The target is a DUF98 domain-containing protein from unclassified Okeania.

Target sequence: MRNILAFLTKFGSIDRDIWQLQLSKGEKVIERKIFLKGKISSRNYIYAESILALERLEENFRKELLETQTPIGKVWRQQRIETFKEIVETGKKPVGELSKYFSVPPESNLLFRSYCVLTNGKSVMMITEHFPESYFLED

Starting nanobody sequence: QVQLVESGGGLVQPRGSLRLSCAASGFTSSISWTSWYRQAPGKEREMVSTIRSKDGRTNYSDSVKGRFTISRDNAKNTVYLHMNSLKPEDTAVYYCNARTRSDTPWGQGTQVTVSS

Co-folded model of the target and the binder:
Amino acid sequence: MRNILAFLTKFGSIDRDIWQLQLSKGEKVIERKIFLKGKISSRNYIYAESILALERLEENFRKELLETQTPIGKVWRQQRIETFKEIVETGKKPVGELSKYFSVPPESNLLFRSYCVLTNGKSVMMITEHFPESYFLED
Amino acid sequence: QVQLVESGGGLVQPRGSLRLSCAASGFTSSISWTSWYRQAPGKEREMVSTIRSKDGRTNYSDSVKGRFTISRDNAKNTVYLHMNSLKPEDTAVYYCNARTRSDTPWGQGTQVTVSS
């Protein structure tokens, strides 16, 4: 089980198209940034960014998400909402400003994975997870 | 309200080509985006390509960029996926999906098999 540190929640109109989510500029979204810590290592293990299409979210889910720092997947489990994932993109990028939160050298890389989450066949959010590459190079 | 029917799947050799069709019927003016997804056995469904009705803007996942082309024939209410330079890893059931304001209907899927 992972500890959570939410570090930004922003509500408003999206300023760009998000084609992975079939979301057009001006639609209302909730953007959230969180860290998840490993229970064993005590390190920040995942940095996640999410874009939630506000009009597509069920009311109970939206209220819980706005009022807590609980990971989105845990909220769906607690509310017994069945979800499906669709992978959109994977890659690697420099750690940048996140080096201090991951306690890795600034020249390190992050592996990332973007996917969309569907409920009832409807794509409701996109999540991009970032992982320090160095954590997965050691056994 | 919107119904989608995929067609054009089949067996093809590596480096071959195939064209998939997604025919839409019903209240098709409500469609804002039409997308192709695929799912191989034991894998999660993944986005392949999408086209926006408003302006015809297209986007592709990195795995297919440069090899696949999405297009639309407005007269037929049909969206195509032109697949070139096919690889065995492109083997999957291909699904069409439409975004409307109220729902996101799916087609039944069409099988594409790229033999090695």
């Amino acid at each position: 089980m992972r500890n959570i540190l939410a570090f930004l929640t922003k509500f408003g109109s999206i300023d760009r198209d998000i084609w992975q989510l079939q979301l057009s500029k001006g639609e209302k979204v909730i953007e959230r940034k969180i860290f998840l810590k490993g229970k064993i290592s005590s390190r920040n293990y995942i940095y996640a960014e999410s874009i939630l299409a506000l009009e597509r979210l069920e009311e109970n889910f939206r209220k819980e998400l706005l009022e807590t720092q609980t990971p989105i997947g845990k909220v769906w489990r607690q509310q017994r909402i069945e979800t499906f994932k669709e992978i959109v993109e994977t890659g690697k990028k420099p750690v940048g400003e996140l080096s201090k939160y991951f306690s890795v050298p600034p020249e390190s890389n992050l592996l990332f994975r973007s996917y969309c989450v569907l409920t009832n066949g409807k794509s409701v959010m996109m999540i991009t997870e970032h992982f320090p590459e160095s954590y997965f190079l050691e056994d | 309200q919107v119904q989608l029917v995929e067609s054009g799947g089949g067996l093809v050799q590596p480096r071959g080509s195939l064209r998939l069709s997604c025919a839409a019927s019903g209240f098709t003016s409500s469609i804002s985006w039409t997308s192709w997804y695929r799912q191989a056995p034991g894998k999660e469904r993944e986005m392949v390509s999408t086209i926006r009705s408003k302006d015809g803007r297209t986007n592709y996942s990195d795995s297919v960029k440069g090899r696949f082309t999405i297009s639309r024939d407005n007269a037929k209410n049909t969206v195509y996926l032109h697949m070139n330079s096919l690889k065995p890893e492109d083997t999957a059931v291909y699904y069409c999906n439409a975004r409307t304001r109220s729902d996101t209907p799916w087609g039944q899927g069409t099988q594409v098999t790229v033999s090695s």

All structures and binding outcomes here are predictions from modeled complexes, not measurements.

## Design 1: positions 52, 102 and 104

The binder takes R to N at position 52 in CDR2, with S to D at 102 and T to D at 104 in CDR3. Predicted binding is about the same as for the starting design, which remains the reference.

Binder R52 gives up its salt bridge to target D17, and T104 its hydrogen bond to the backbone of target G121. The new aspartates only graze target K122. The binder framework also loses its backbone hydrogen bonds to target I87, while binder W33 gains contact with target D17. The contacts do not explain why these losses cost so little.

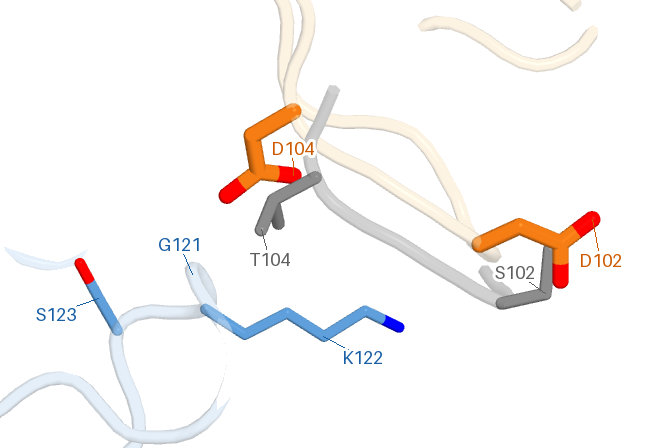
Binder T to D at 104 and S to D at 102 are shown with target G121, K122 and S123, with old side chains gray, new ones orange and target residues blue. These views use one predicted model apiece and draw its polar contacts as dashes; the text follows the consensus of the predictions, so the two can differ.

## Design 2: positions 33 and 35

CDR1 takes W to L at position 33 and S to H at 35. Versus the reference, this variant is predicted to be a much weaker binder.

In the reference, binder W33 lies against target W19 and Q22 and hydrogen-bonds to the Q22 backbone, while binder S35 just reaches Q22. The variant cannot be placed reliably on the target. Leucine lacks tryptophan's broad ring and hydrogen-bond donor, and histidine may crowd Q22, so either could be responsible.

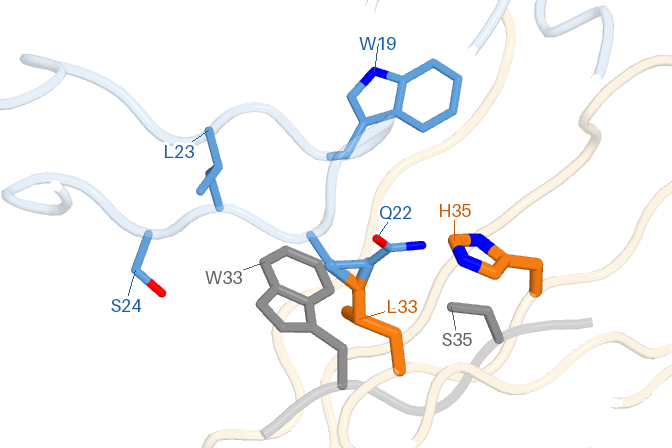
Binder W to L at 33 and S to H at 35 appear with target W19, Q22, L23 and S24.

## Design 3: positions 33, 57 and 99

The binder with W to F at position 33, R to W at 57 and R to G at 99 is expected to bind far less avidly than the reference.

No dependable binding arrangement emerges. The substitutions remove the hydrogen-bond donor of binder W33, the salt bridge from CDR2's R57 to target D17, and the CDR3 side chain resting on target Q22 and R56. With every loop altered, the loss cannot be apportioned.

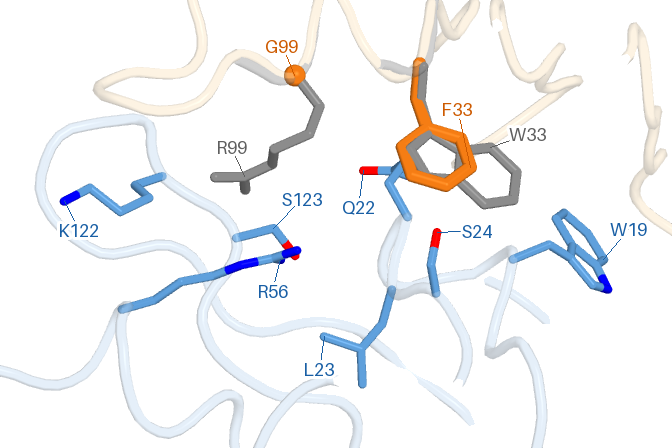
Binder W to F at 33 and R to G at 99 are overlaid on the reference complex near target W19, Q22 and R56.

## Design 4: positions 33 and 53

With W to F at position 33 and S to I at 53, predicted binding suffers.

Binder S53, in CDR2, has no consistent target contact, and the variant's placement is uncertain. Suspicion falls on position 33, where phenylalanine keeps an aromatic face but cannot hydrogen-bond to the backbone of target Q22. An effect of isoleucine on the loop's shape remains possible.

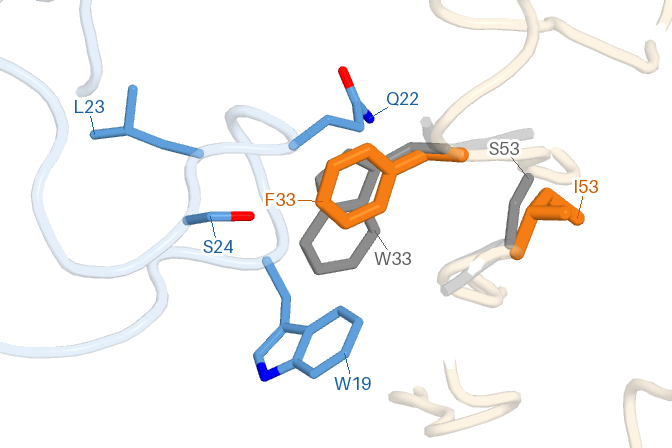
Binder W to F at 33 and S to I at 53 appear with target W19, Q22, L23 and S24.

## Design 5: positions 35 and 59

The substitutions are S to D at position 35 and N to Q at 59. Against the reference, this design is modeled as much the weaker binder.

Binder N59, in CDR2, originally rests on target W19, and binder S35 borders target Q22. The variant has no trustworthy placement. Aspartate may bury a charge at the interface, and the longer glutamine may fit less well against W19.

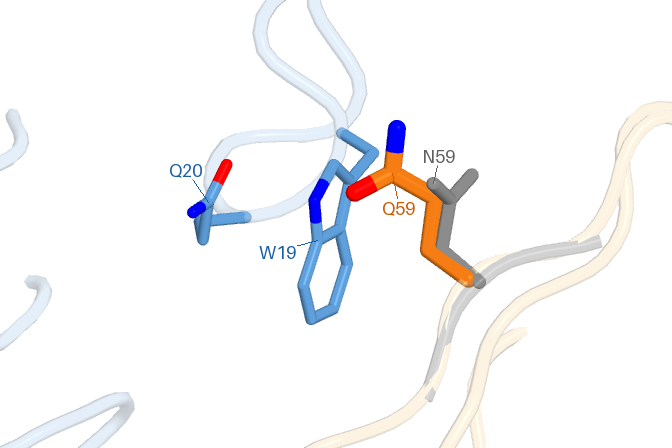
Binder N to Q at 59 is overlaid on the reference complex beside target W19 and Q20.

## Design 6: positions 33 and 99

A binder carrying W to L at position 33 and R to Y at 99 is predicted to hold the target far less avidly than the reference.

Tyrosine removes a positive charge near target R56, which could help, but leucine again takes away the ring that covers target W19 and Q22. The modeled complex is too uncertain to show new contacts. The leucine shared with design 2 is a plausible cause, though it is not isolated.

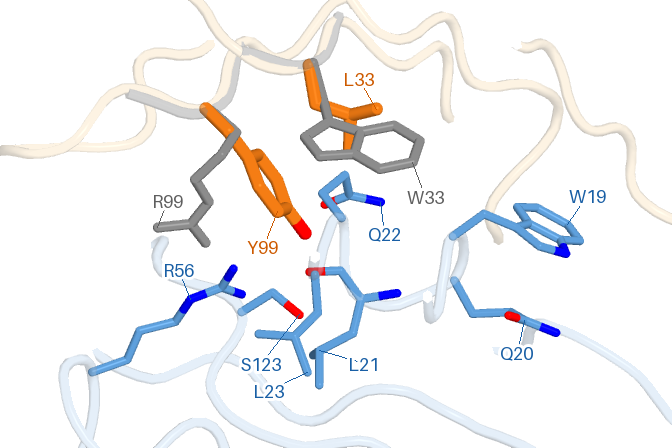
Binder R to Y at 99 and W to L at 33 are superimposed on the reference complex near target W19, Q22 and R56.

## Design 7: positions 52 and 99

For R to D at both position 52 and position 99, computed binding falls sharply.

The variant settles into no clear arrangement. Reversing the charge at binder 52 would turn a salt bridge with target D17 into repulsion. Aspartate at binder 99 might attract target R56, but any such benefit fails to rescue the pair.

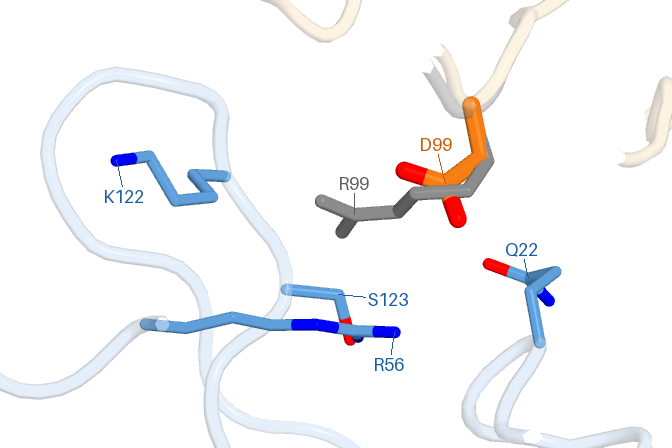
Binder R to D at 99 is overlaid on the reference complex with target Q22, R56, K122 and S123.

## Design 8: positions 59 and 99

This design has N to M at position 59 and R to W at 99. Versus the reference, it is predicted to be a far weaker binder.

Binder N59 originally meets target W19, and binder R99 meets target Q22 and R56. Both replacements are larger and more hydrophobic, and may fit poorly on this partly polar surface. Without a reliable placement, that remains an inference.

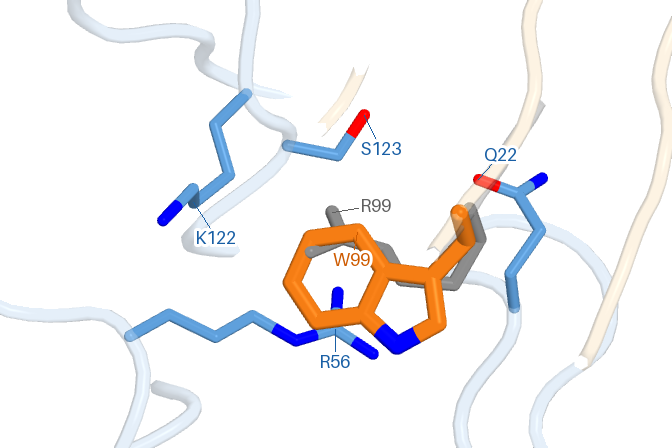
Binder R to W at 99 appears with target Q22, R56, K122 and S123.

## Design 9: positions 99 and 102

The binder with R to T at position 99 and S to G at 102, both in CDR3, is expected to bind more avidly than the reference.

Binder T99 keeps the contact with target Q22 without holding a positive charge beside target R56. Binder G102, like the serine, only brushes target K122. Relief of repulsion by a small, neutral side chain that still reaches Q22 is a plausible explanation, although glycine may also help the loop settle. Both substitutions carry forward in the new reference.

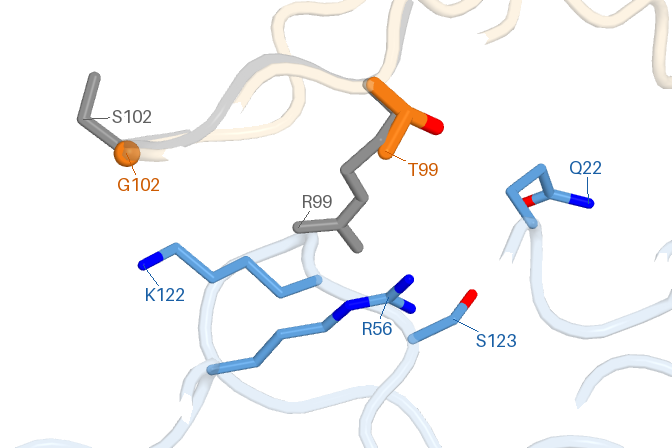
Binder R to T at 99 and S to G at 102 appear with target Q22, R56, K122 and S123.

## Design 10: positions 33 and 97

With W to M at position 33 and N to S at 97 in CDR3, predicted binding suffers badly.

In the current reference, binder W33 also hydrogen-bonds to target S24, and binder N97 lightly touches target Q22. The variant's placement is unresolved. Flexible methionine offers neither the flat ring nor the donor of tryptophan, which probably matters, though the shorter serine may contribute.

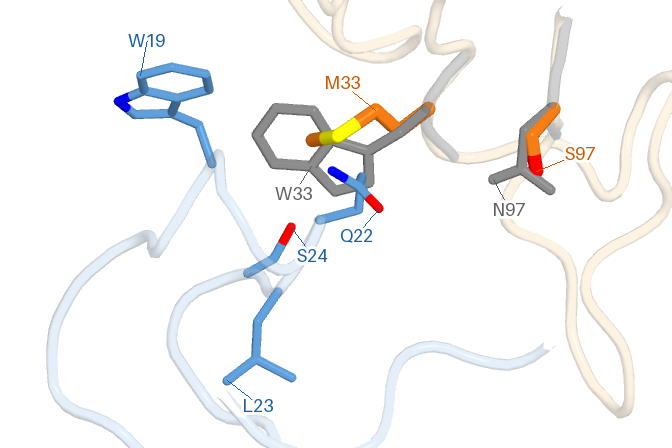
Binder W to M at 33 and N to S at 97 are overlaid on the reference complex with target W19, Q22, L23 and S24.

## Design 11: positions 33 and 52

The substitutions are W to Y at position 33 and R to N at 52. Compared with the reference, the variant is computed to be much weaker.

Binder Y33 still lies against target W19 and Q22 and reaches L23, but it hydrogen-bonds to the L23 backbone instead of Q22 and S24. Binder N52 loses the salt bridge to target D17. The binder shifts, and its framework R45 loses both the salt bridge to target E86 and the backbone bond to I87. Since N52 is tolerated in design 1, albeit with other partners, tyrosine is the likelier cause.

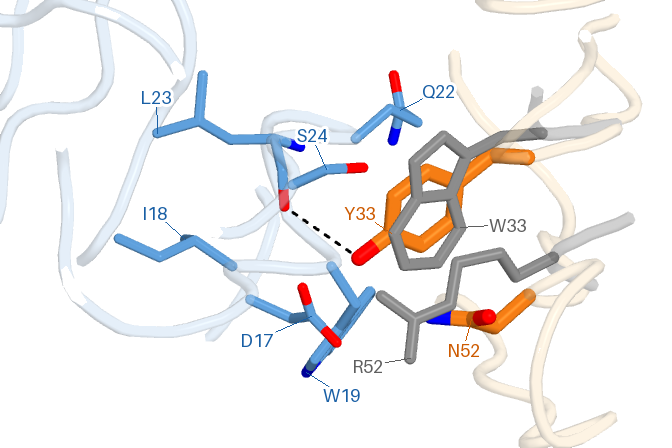
Binder W to Y at 33 and R to N at 52 appear with target D17, W19, Q22, L23 and S24.

## Design 12: positions 35 and 104

The binder with S to D at position 35 and T to R at 104 is predicted to bind far less avidly than the reference.

Binder D35 gains a hydrogen bond to target Q22. Binder R104 trades threonine's contacts with target G121 and K122 for a salt bridge to E86 and a hydrogen bond to S123. Meanwhile, binder R45 loses its own bridge to E86. The arginines may compete for that carboxylate, and burying D35 may cost more than its bond returns. New polar contacts do not necessarily make a better design.

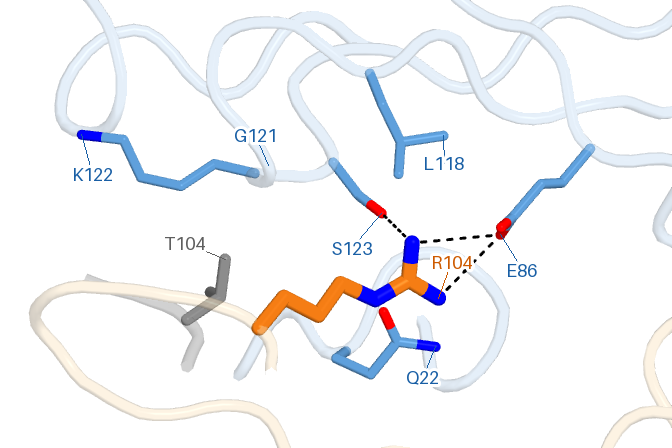
Binder T to R at 104 appears with target E86, G121, K122 and S123.

## Design 13: positions 35 and 97

For S to F at position 35 and N to G at 97, modeled binding declines.

Binder F35 presses against target Q22, while G97 has no lasting target contact. Elsewhere, binder T99 loses contact with Q22, R57 its salt bridge to target D17, and T104 its hydrogen bond to target G121. The bulky ring may gain its contact at the expense of others, or glycine may loosen CDR3.

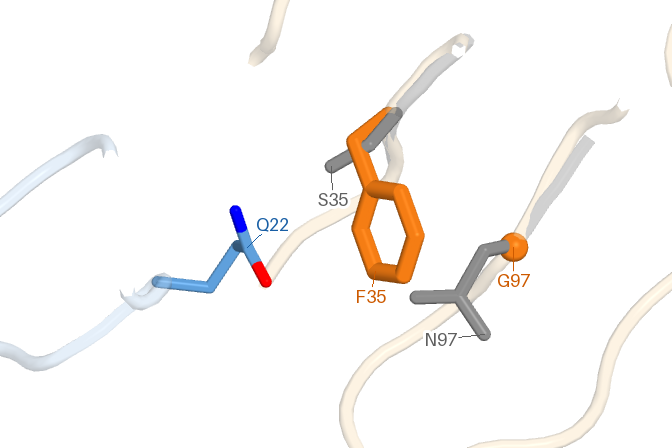
Binder S to F at 35 and N to G at 97 appear with target Q22.

## Design 14: positions 50 and 97

This design carries T to F at position 50 in CDR2 and N to Q at 97. Versus the reference, it is expected to be a much weaker binder.

Binder T50 originally sits against target W19, and binder N97 at the edge of target Q22. The variant yields no convincing arrangement. Both substitutions add bulk near the center of the interface, so crowding is a reasonable guess.

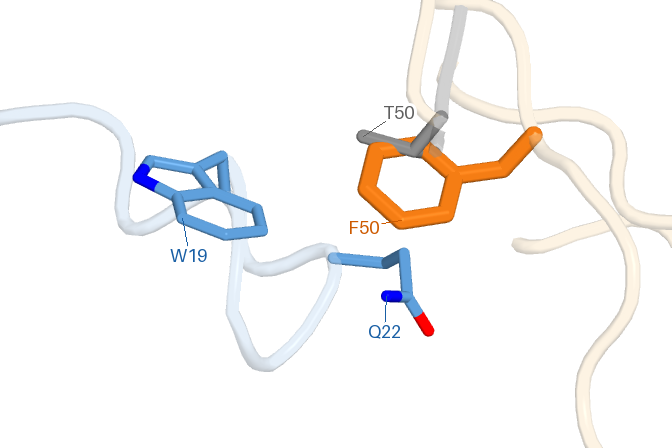
Binder T to F at 50 appears with target W19 and Q22.

## Design 15: positions 35 and 58

The binder with S to G at position 35 and T to A at 58 in CDR2 is predicted to bind more avidly than the reference.

Neither site changes its own contacts: binder G35 still skims target Q22, and position 58 has no consistent partner. However, binder W33 now also meets target D17 and L23, and binder N97 hydrogen-bonds to Q22, while T104 loses its bond to target G121. Removing the side chain at 35 may let its neighbors sit closer, though A58 could act indirectly. This design becomes the reference.

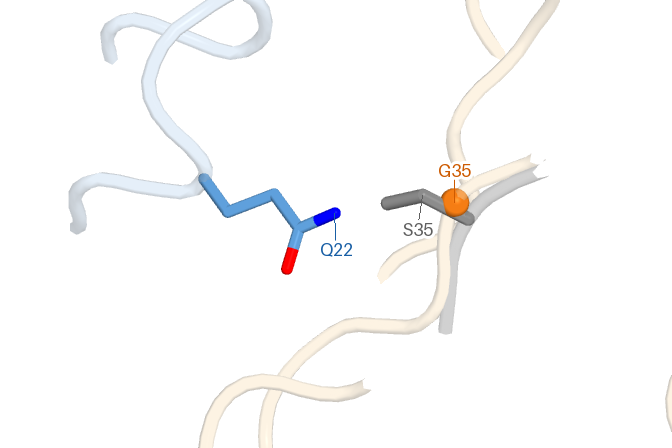
Binder S to G at 35 appears with target Q22.

## Design 16: positions 50 and 98

With T to D at position 50 and A to T at 98 in CDR3, predicted binding drops steeply.

The variant cannot be positioned with confidence. Aspartate would put a charge where binder T50 meets the ring of target W19, which is likely unfavorable. Binder A98 only grazes target Q22, and a branched replacement could disturb the neighboring binder N97 and T99.

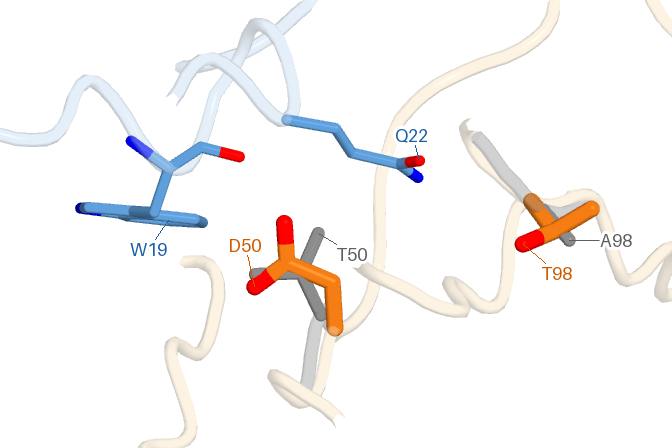
Binder T to D at 50 and A to T at 98 are overlaid on the reference complex with target W19 and Q22.

## Design 17: positions 52, 57 and 104

The substitutions are R to F at position 52, R to H at 57 and T to Y at 104. Against the reference, this variant is modeled as far weaker.

Both binder arginines form salt bridges with target D17, and neither phenylalanine nor a mostly neutral histidine is likely to replace them. Tyrosine also adds bulk where binder T104 meets target K122. The resulting complex is too uncertain to separate these effects.

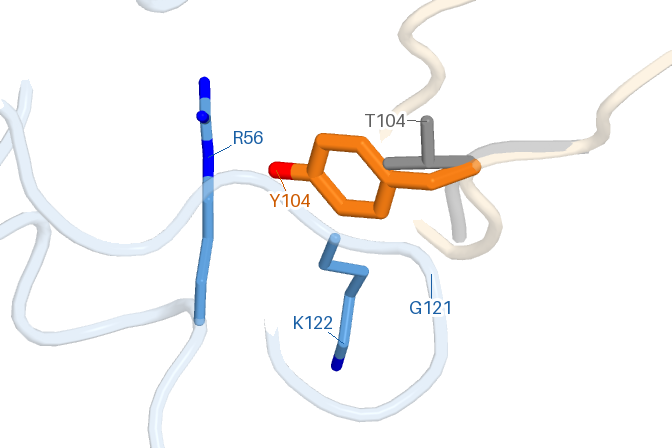
Binder T to Y at 104 is superimposed on the reference complex with target R56, G121 and K122.

## Design 18: positions 52, 54 and 57

The binder with R to K at position 52, K to D at 54 and R to K at 57, all in CDR2, is expected to bind more avidly than the reference.

Binder K52 keeps the salt bridge to target D17 and also lies snugly against that residue. Binder K57 lets go of D17, and position 54 has no regular target contact before or after. Binder D55 now sits near D17, a possible repulsion. A better-fitting lysine at 52 may outweigh these costs, but the contacts explain the gain only partly. All three substitutions are kept.

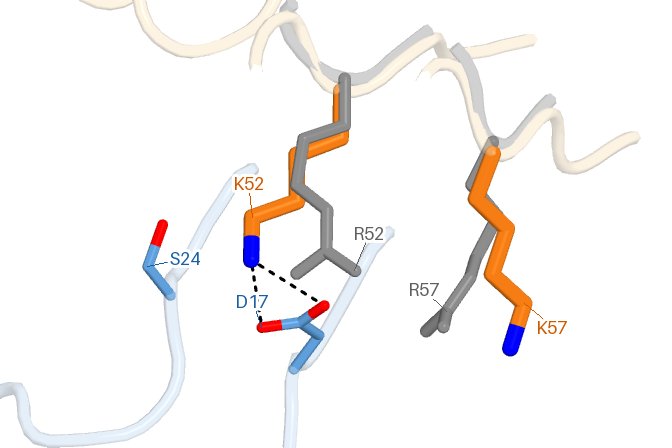
Binder R to K at 52 and at 57 appear with target D17 and S24.

## The final design and what the target favors

Design 18 is the best overall and is predicted to bind far better than the start. It carries G35, K52, D54, K57, A58, T99 and G102.

Final sequence: QVQLVESGGGLVQPRGSLRLSCAASGFTSSISWTGWYRQAPGKEREMVSTIKSDDGKANYSDSVKGRFTISRDNAKNTVYLHMNSLKPEDTAVYYCNATTRGDTPWGQGTQVTVSS

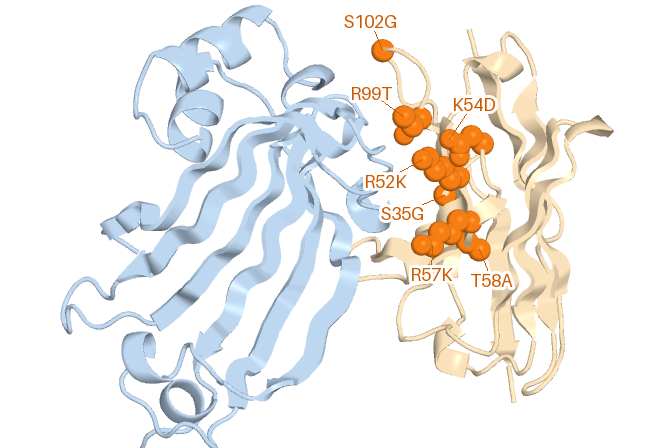
The whole final complex shows the target in pale blue and the binder in pale orange, with side chains that differ from the start as orange spheres.

The predictions favor a binder built around target W19 and Q22, although substitutions always come in groups here, so preferences at single positions are inferred. Binder W33 covers both residues and hydrogen-bonds to the target's Q22 backbone and S24. Every design replacing it, whether with L, F, M or Y, fares worse. Around it, the predictions favor compact, uncharged binder residues: glycine at 35, T50 and N59 against target W19, and N97 and T99 hydrogen-bonding to target Q22. They also favor a positive CDR2 side chain within reach of target D17, supplied here by K52.

The framework carries much of the remaining interface. Binder R45 and M47 make backbone hydrogen bonds with target strand residue I87, R45 forms a salt bridge with target E86, and binder Y37 and W106 lie against E86 while hydrogen-bonding to target Q22 and G121, respectively. These positions are never varied, so keeping them is the cautious choice.

The predictions argue against added bulk or negative charge at binder 35 and 50, a large or charged residue at 99, an arginine at 104 that may compete for target E86, and leaving target D17 without a positive partner.